Engineer: The target is the CRISPR-associated endoribonuclease Cas2 from a Thermoprotei archaeon: MRVVVVYDISNDNKRFKLASELKRLGLSRIQRSAFTGMLDSSRLRDLYRICERYASDSRDIIHTFVLCGYDWSRRRAFGTYERRVVENVVLV

The starting antibody Fv, numbered sequentially along each chain, is: VH: EVHLQQSGPELVKPGASVKMSCKTSGYTFTNDEVHWMKQSHGKSLEWIGGIDTQDRERTYNQKFKVRATLTVGRSSSTAYMDLRSLTSEDSAVYYCVRIYFTYGGDKMVWGAGTTVTVSS VL: DIVLTQSPGSLTVSLGQRATISCRASESLDIFGINDLHWYQQKPGQSPKLLIYRAPILAFGIPARFNGSGSGTDFALTINPVEADDVATYFCQQSYDLNWTFGGGTKLEIK

Folding the sequences together gives this model.
Amino acid sequence: MRVVVVYDISNDNKRFKLASELKRLGLSRIQRSAFTGMLDSSRLRDLYRICERYASDSRDIIHTFVLCGYDWSRRRAFGTYERRVVENVVLV
Amino acid sequence: EVHLQQSGPELVKPGASVKMSCKTSGYTFTNDEVHWMKQSHGKSLEWIGGIDTQDRERTYNQKFKVRATLTVGRSSSTAYMDLRSLTSEDSAVYYCVRIYFTYGGDKMVWGAGTTVTVSS
Amino acid sequence: DIVLTQSPGSLTVSLGQRATISCRASESLDIFGINDLHWYQQKPGQSPKLLIYRAPILAFGIPARFNGSGSGTDFALTINPVEADDVATYFCQQSYDLNWTFGGGTKLEIK
Repeated sequence: MRVVVVYDISNDNKRFKLASELKRLGLSRIQRSAFTGMLDSSRLRDLYRICERYASDSRDIIHTFVLCGYDWSRRRAFGTYERRVVENVVLV
Repeated sequence: EVHLQQSGPELVKPGASVKMSCKTSGYTFTNDEVHWMKQSHGKSLEWIGGIDTQDRERTYNQKFKVRATLTVGRSSSTAYMDLRSLTSEDSAVYYCVRIYFTYGGDKMVWGAGTTVTVSS
Repeated sequence: DIVLTQSPGSLTVSLGQRATISCRASESLDIFGINDLHWYQQKPGQSPKLLIYRAPILAFGIPARFNGSGSGTDFALTINPVEADDVATYFCQQSYDLNWTFGGGTKLEIK
């Protein structure tokens, strides 16, 4: 399943550690505070547990989107992010 | 494979600053972090902080946050630590560690360390 | 900060015997059955080397005579059998908390 995770975490150290956990799940950064990747059902459960742990402050929010391959294939990206998140980002 | 080359030893006086470097050779990864560790002679390690090489966000041990600044170069192949207001307690070996995250287990590459000696 | 207490501070064993090093955490390191507790070997004059990642998992290329055990707050590294190449200092480390901390180390010697 293709997943996109976006977040707004106020604490700098907590935000940093969340990004580390998302990388460990095999997700790749697509921009500041946004990650994507292919997860099986067990890793998706791990993602939800991580999100619950890190969104404990009332000012924090994390959104996850599960996309089918067709919707993912229609994505567009604009601008230049340093060294591009390689695999799946098309820079226009 | 991946190797980290750290800058040479520093001999400085109390109150000075030091800027250490940590250059990666071999492969370049887009999804890694560089962390810094302090080890006083004959003692254990202390974590100083880390920097994400993609978005340049930083995390610090609160003990070091006021005196340490972590940066990476334009290519993200070289990481730096600037440590300020040195005292004799800062005499130590300082390691950089590059961490590559995987689901099956994180991979770490350690530099050989930079020795800092603070003497009166 | 999470305090990691290692014991003993030093350990001398004979070649071929079992060595056991304990690490106790001031808080549980358990995250849904996964423990963010790691073990390192540091030989004199060298940087640390990862042995056990998220105990009990062996790091890549580490011989099976190294074994990590325990959960929650109480962990152990076992070396069996001890070989001459194992003369080193061993550290536990937690990454459960944002602020990583290390144990004080245990020096292993061979008589």

Analyst: All structures and binding effects here are computed, not measured.

Engineer: What happens with heavy-chain E57Y and T102S together? E57 forms a salt bridge with target R15, while T102 grazes target R24.

Analyst: The mutant shows a predicted loss against the starting design, which remains the baseline. Y57 rests against target R32, and S102 still grazes R24. The pose shifts, and heavy-chain E33 and D52 lose contact with target F16. That disruption may explain the loss, but neither substitution is isolated.

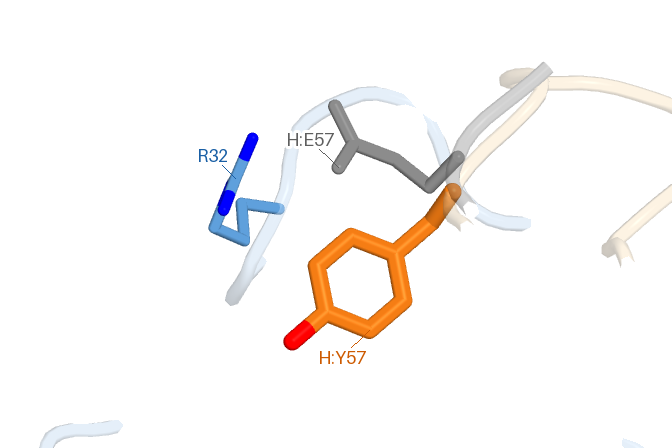
Heavy-chain E57Y near target R32, with the old binder overlaid on the new pose; in close-ups, old side chains are gray, new ones orange and target residues blue. The close-ups each come from a single predicted structure, whose polar contacts are dashed; the description keeps to bonds found in a majority of the models.

Engineer: And heavy-chain R56H, in CDR-H2? The arginine has no steady target contact.

Analyst: It is predicted to be tolerated, with no real change, and is not kept. Histidine makes no steady contact either, so the position probably contributes little.

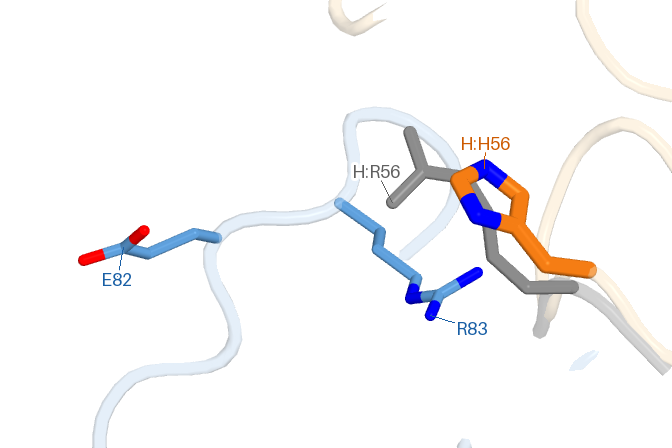
Heavy-chain R56H with target E82 and R83.

Engineer: How about heavy-chain D55H with light-chain Y96D? D55 pairs with target R29, and Y96 lies against target R53, hydrogen-bonding through its backbone.

Analyst: The pair is computed to be neutral, so the baseline stands. H55 touches target R29 and R32 without a salt bridge, while D96 keeps the backbone bond and gains a bridge to R53. One ion pair may offset the other.

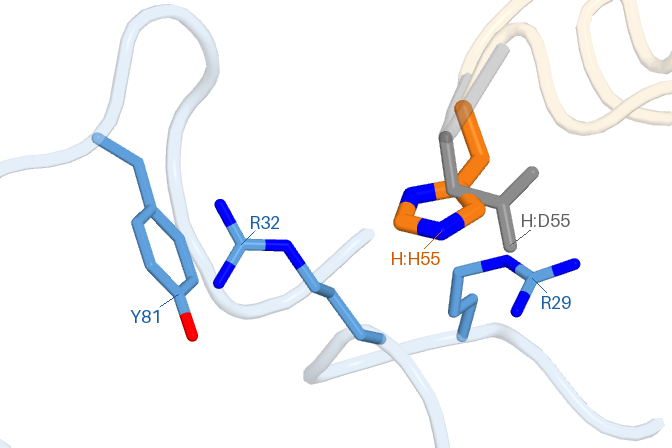
Heavy-chain D55H with target R29, R32 and Y81.

Engineer: Light-chain I31, in CDR-L1, leans on target R53. What does I31L do?

Analyst: Predicted affinity hardly moves, and isoleucine stays. Leucine, similarly sized and hydrophobic, makes the same contact.

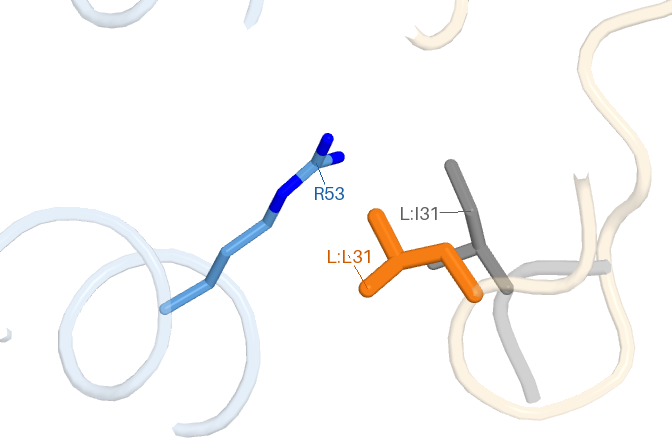
Light-chain I31L beside target R53.

Engineer: What about heavy-chain F101D and D106Y, in CDR-H3? F101 covers target S20, K23 and R24, and D106 bridges to R24.

Analyst: They are predicted to destabilize the complex and are dropped. D101 bridges to R24 but leaves S20 and K23, and Y106 finds no steady partner. The pose shifts, and light-chain Y53 loses its hydrogen bond to R24. Relocating the charge apparently cannot make up for the lost contacts.

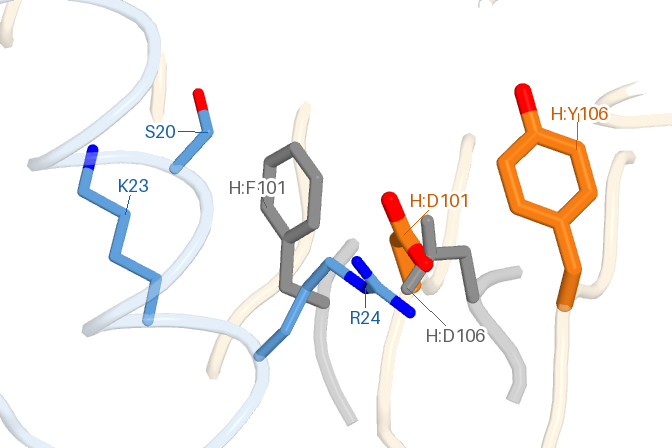
Heavy-chain F101D and D106Y with target S20, K23 and R24.

Engineer: Suppose we combine heavy-chain Y103I and light-chain F32E. Y103 touches target L25 and R43 and hydrogen-bonds to D46 and the R24 backbone; F32 sits against target R49.

Analyst: No net change is predicted, and neither is adopted. I103 retains only the R43 contact, while E32 adds a salt bridge to R49. The new bridge may compensate for what tyrosine supplied.

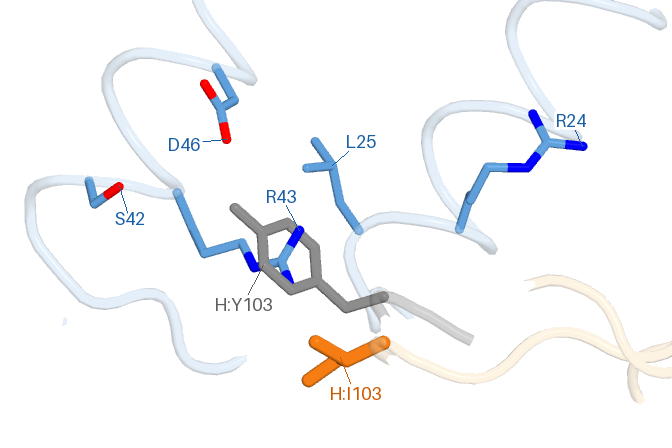
Heavy-chain Y103I with target R24, L25, S42, R43 and D46.

Engineer: And heavy-chain G50R with F101Y? G50 just brushes target F16, and F101 spans target S20, K23 and R24.

Analyst: This is expected to reduce affinity, so the baseline holds. Y101 keeps those contacts, and R50 presses against F16. The pose shifts, separating heavy-chain E33 from S20 and heavy-chain D52 from F16. Arginine may crowd the space glycine leaves open, though tyrosine could share the blame.

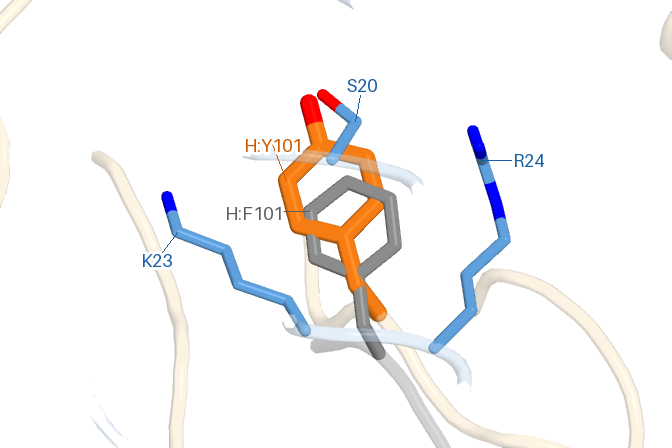
Heavy-chain F101Y with target S20, K23 and R24.

Engineer: What comes of heavy-chain T102D with light-chain S95D? T102 skims target R24, and the S95 backbone hydrogen-bonds to target K17.

Analyst: A predicted gain, and this mutant becomes the baseline. Both aspartates keep the earlier contacts, and heavy-chain D106 now also rests against R24. Neither forms a salt bridge, so the contacts explain little. Extra negative charge probably suits this basic surface, though the credit cannot be divided.

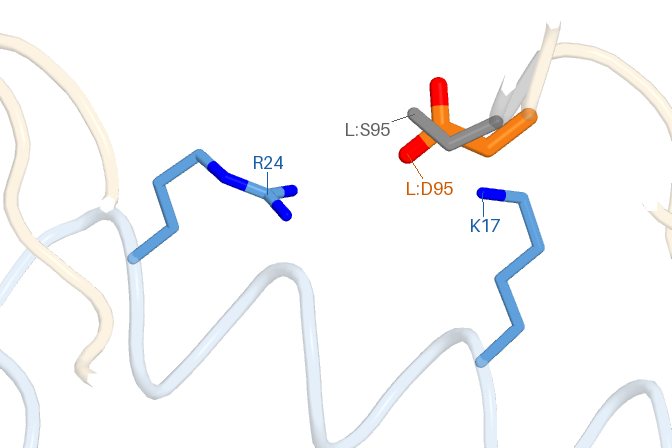
Light-chain S95D with target K17 and R24.

Engineer: On that baseline, what does heavy-chain F101R do? The ring lies across target S20, K23 and R24.

Analyst: It is predicted to be advantageous and is carried forward. Arginine keeps all three contacts, despite placing positive charge near R24. The pose shifts: light-chain D95 now bridges to R24, and heavy-chain H35 reaches target F16, although heavy-chain Y103 loses its bond to target D46. The long side chain may preserve packing while allowing a better overall fit.

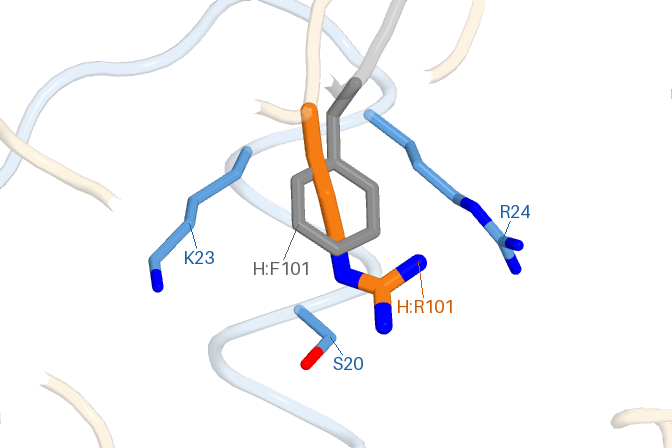
Heavy-chain F101R with target S20, K23 and R24.

Engineer: What about heavy-chain D102S with light-chain D95T? D102 lightly touches target K23, R24 and G26, while D95 bonds to target K17 and bridges to R24.

Analyst: The mutant is computed to be strongly unfavorable and is discarded. T95 keeps the backbone bond but loses the bridge, and S102 brushes only R24. Removing two acids from this basic patch is the likely cause.

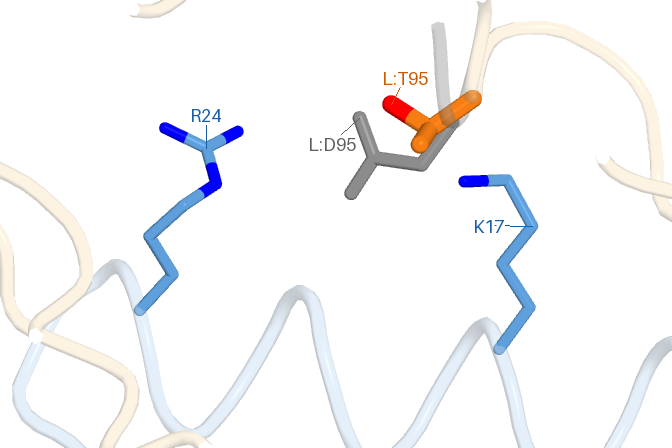
Light-chain D95T with target K17 and R24.

Engineer: Heavy-chain E57 now bridges to target R15 and R32, close to target D12. How does E57S fare?

Analyst: Predicted binding is essentially unchanged, and glutamate stays. Serine merely grazes target F16. Relief from repulsion with D12 may balance the lost bridges, or those bridges may be worth little.

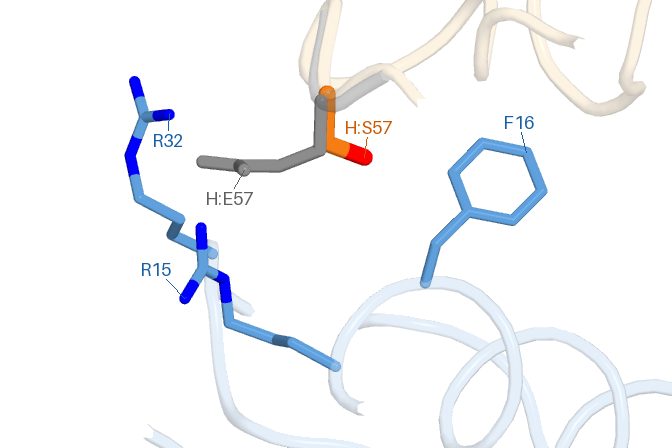
Heavy-chain E57S with target R15, F16 and R32.

Engineer: And heavy-chain D52I? This CDR-H2 aspartate touches target F16 and bridges to target K23 and R29.

Analyst: It is predicted to be severely damaging, so D52 stays. Isoleucine still touches F16, but both bridges vanish, and heavy-chain Q54 loses its hold on R29. A hydrophobic group presumably leaves those two positive charges poorly compensated.

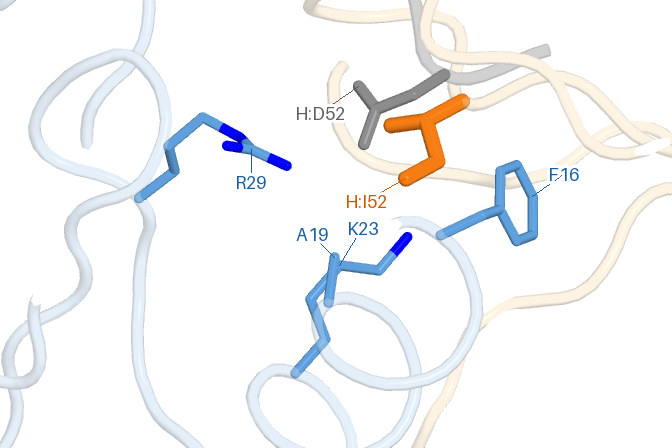
Heavy-chain D52I with target F16, A19, K23 and R29.

Engineer: What of light-chain D36F and R54E? D36 sits near the like-charged target E21; R54 bridges to E21 and lies against target R24.

Analyst: Together they bring a large predicted loss and are not kept. Both new residues make only glancing contact, and light-chain Y53 loses its bond to R24. Losing the E21 bridge and the packing around R24 probably outweighs any relief from repulsion.

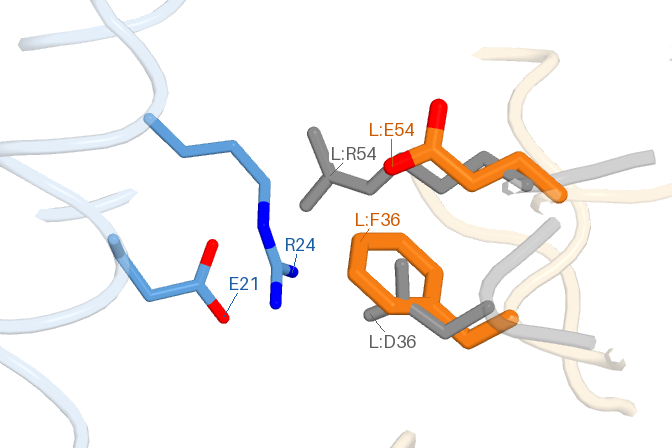
Light-chain R54E and D36F with target E21 and R24.

Engineer: How does heavy-chain D52Y do, replacing the aspartate that touches target F16 and pairs with K23 and R29?

Analyst: It is expected to reduce affinity sharply, leaving the baseline in place. Tyrosine contacts target F16, A19 and K23 and hydrogen-bonds to S20 and the F16 backbone. Yet, like isoleucine, it forfeits both bridges and heavy-chain Q54's contact with R29. Charge seems to matter more here than added contact.

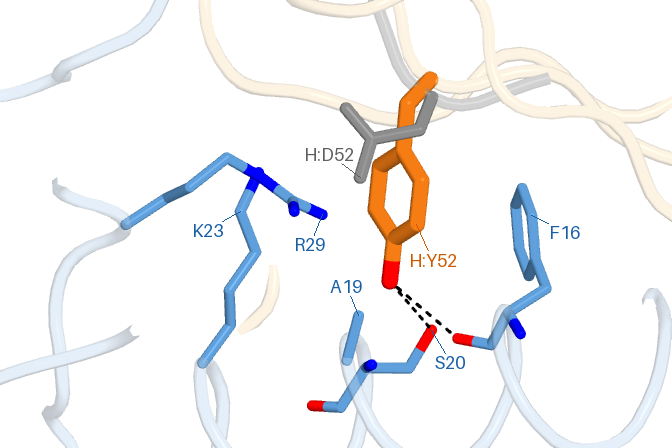
Heavy-chain D52Y with target F16, A19, S20, K23 and R29.

Engineer: And light-chain D95S with Y96W, in CDR-L3? D95 holds target K17 and R24, while Y96 lies against target R53 and bonds to it.

Analyst: They are predicted to destabilize the complex greatly, and neither is retained. Both backbone bonds survive, but the R24 bridge and the packing against R53 disappear. Both mutants that remove D95 fare badly, suggesting its charge matters, though each carries a second substitution.

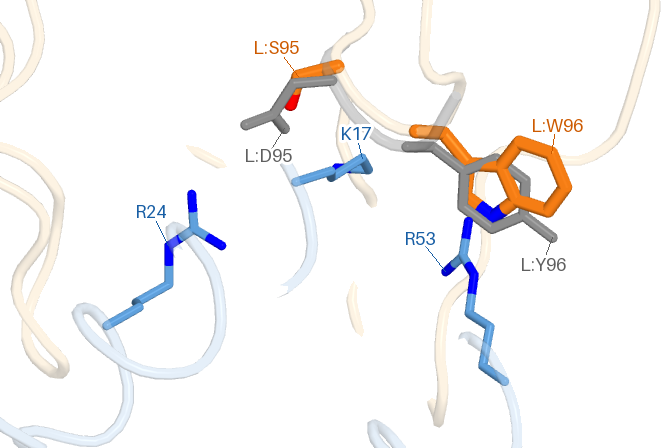
Light-chain Y96W and D95S with target K17, R24 and R53.

Engineer: What about heavy-chain E33S with light-chain D97Y? E33 touches target F16, hydrogen-bonds to S20 and bridges to K23; D97 skims target K17.

Analyst: The predicted loss is large, and the baseline stays. The mutant cannot be placed reliably on the target, so its contacts are unknown. Losing E33's interactions is a plausible cause, but D97Y may contribute.

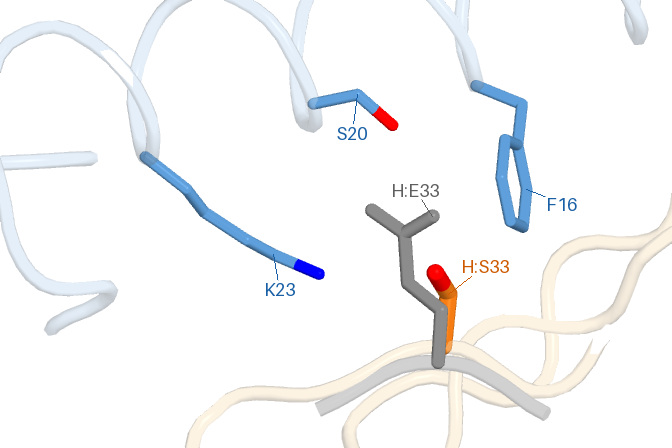
Heavy-chain E33S overlaid on the earlier design's pose, with target F16, S20 and K23.

Engineer: Which design comes out best?

Analyst: The one with heavy-chain F101R and T102D and light-chain S95D. It has a confidently modelled interface and a large predicted gain over the start: VH: EVHLQQSGPELVKPGASVKMSCKTSGYTFTNDEVHWMKQSHGKSLEWIGGIDTQDRERTYNQKFKVRATLTVGRSSSTAYMDLRSLTSEDSAVYYCVRIYRDYGGDKMVWGAGTTVTVSS VL: DIVLTQSPGSLTVSLGQRATISCRASESLDIFGINDLHWYQQKPGQSPKLLIYRAPILAFGIPARFNGSGSGTDFALTINPVEADDVATYFCQQDYDLNWTFGGGTKLEIK

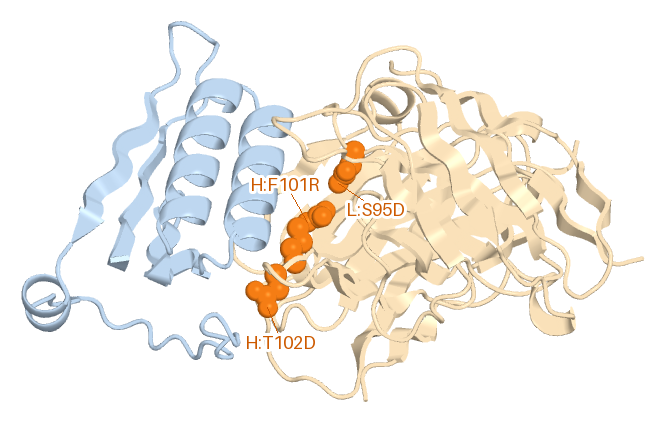
The final complex, with the target pale blue, the binder pale orange and side chains that differ from the start as orange spheres.

Engineer: So what does this target want from a binder?

Analyst: The predictions favor well-placed acids against its basic surface. The clearest case is heavy-chain D52, pairing with target K23 and R29. Paired substitutions also support heavy-chain E33 at K23, light-chain D95 with heavy-chain D102 and D106 around target R24, and light-chain R54 opposite target E21. At heavy-chain 101, arginine is favored over phenylalanine, so like charge nearby is not automatically harmful. Heavy-chain 56 and 57 and light-chain 31 appear more flexible.

The predictions argue against trading the central salt bridges for hydrophobic bulk or small neutral side chains and, more tentatively, against crowding target F16 from heavy-chain 50.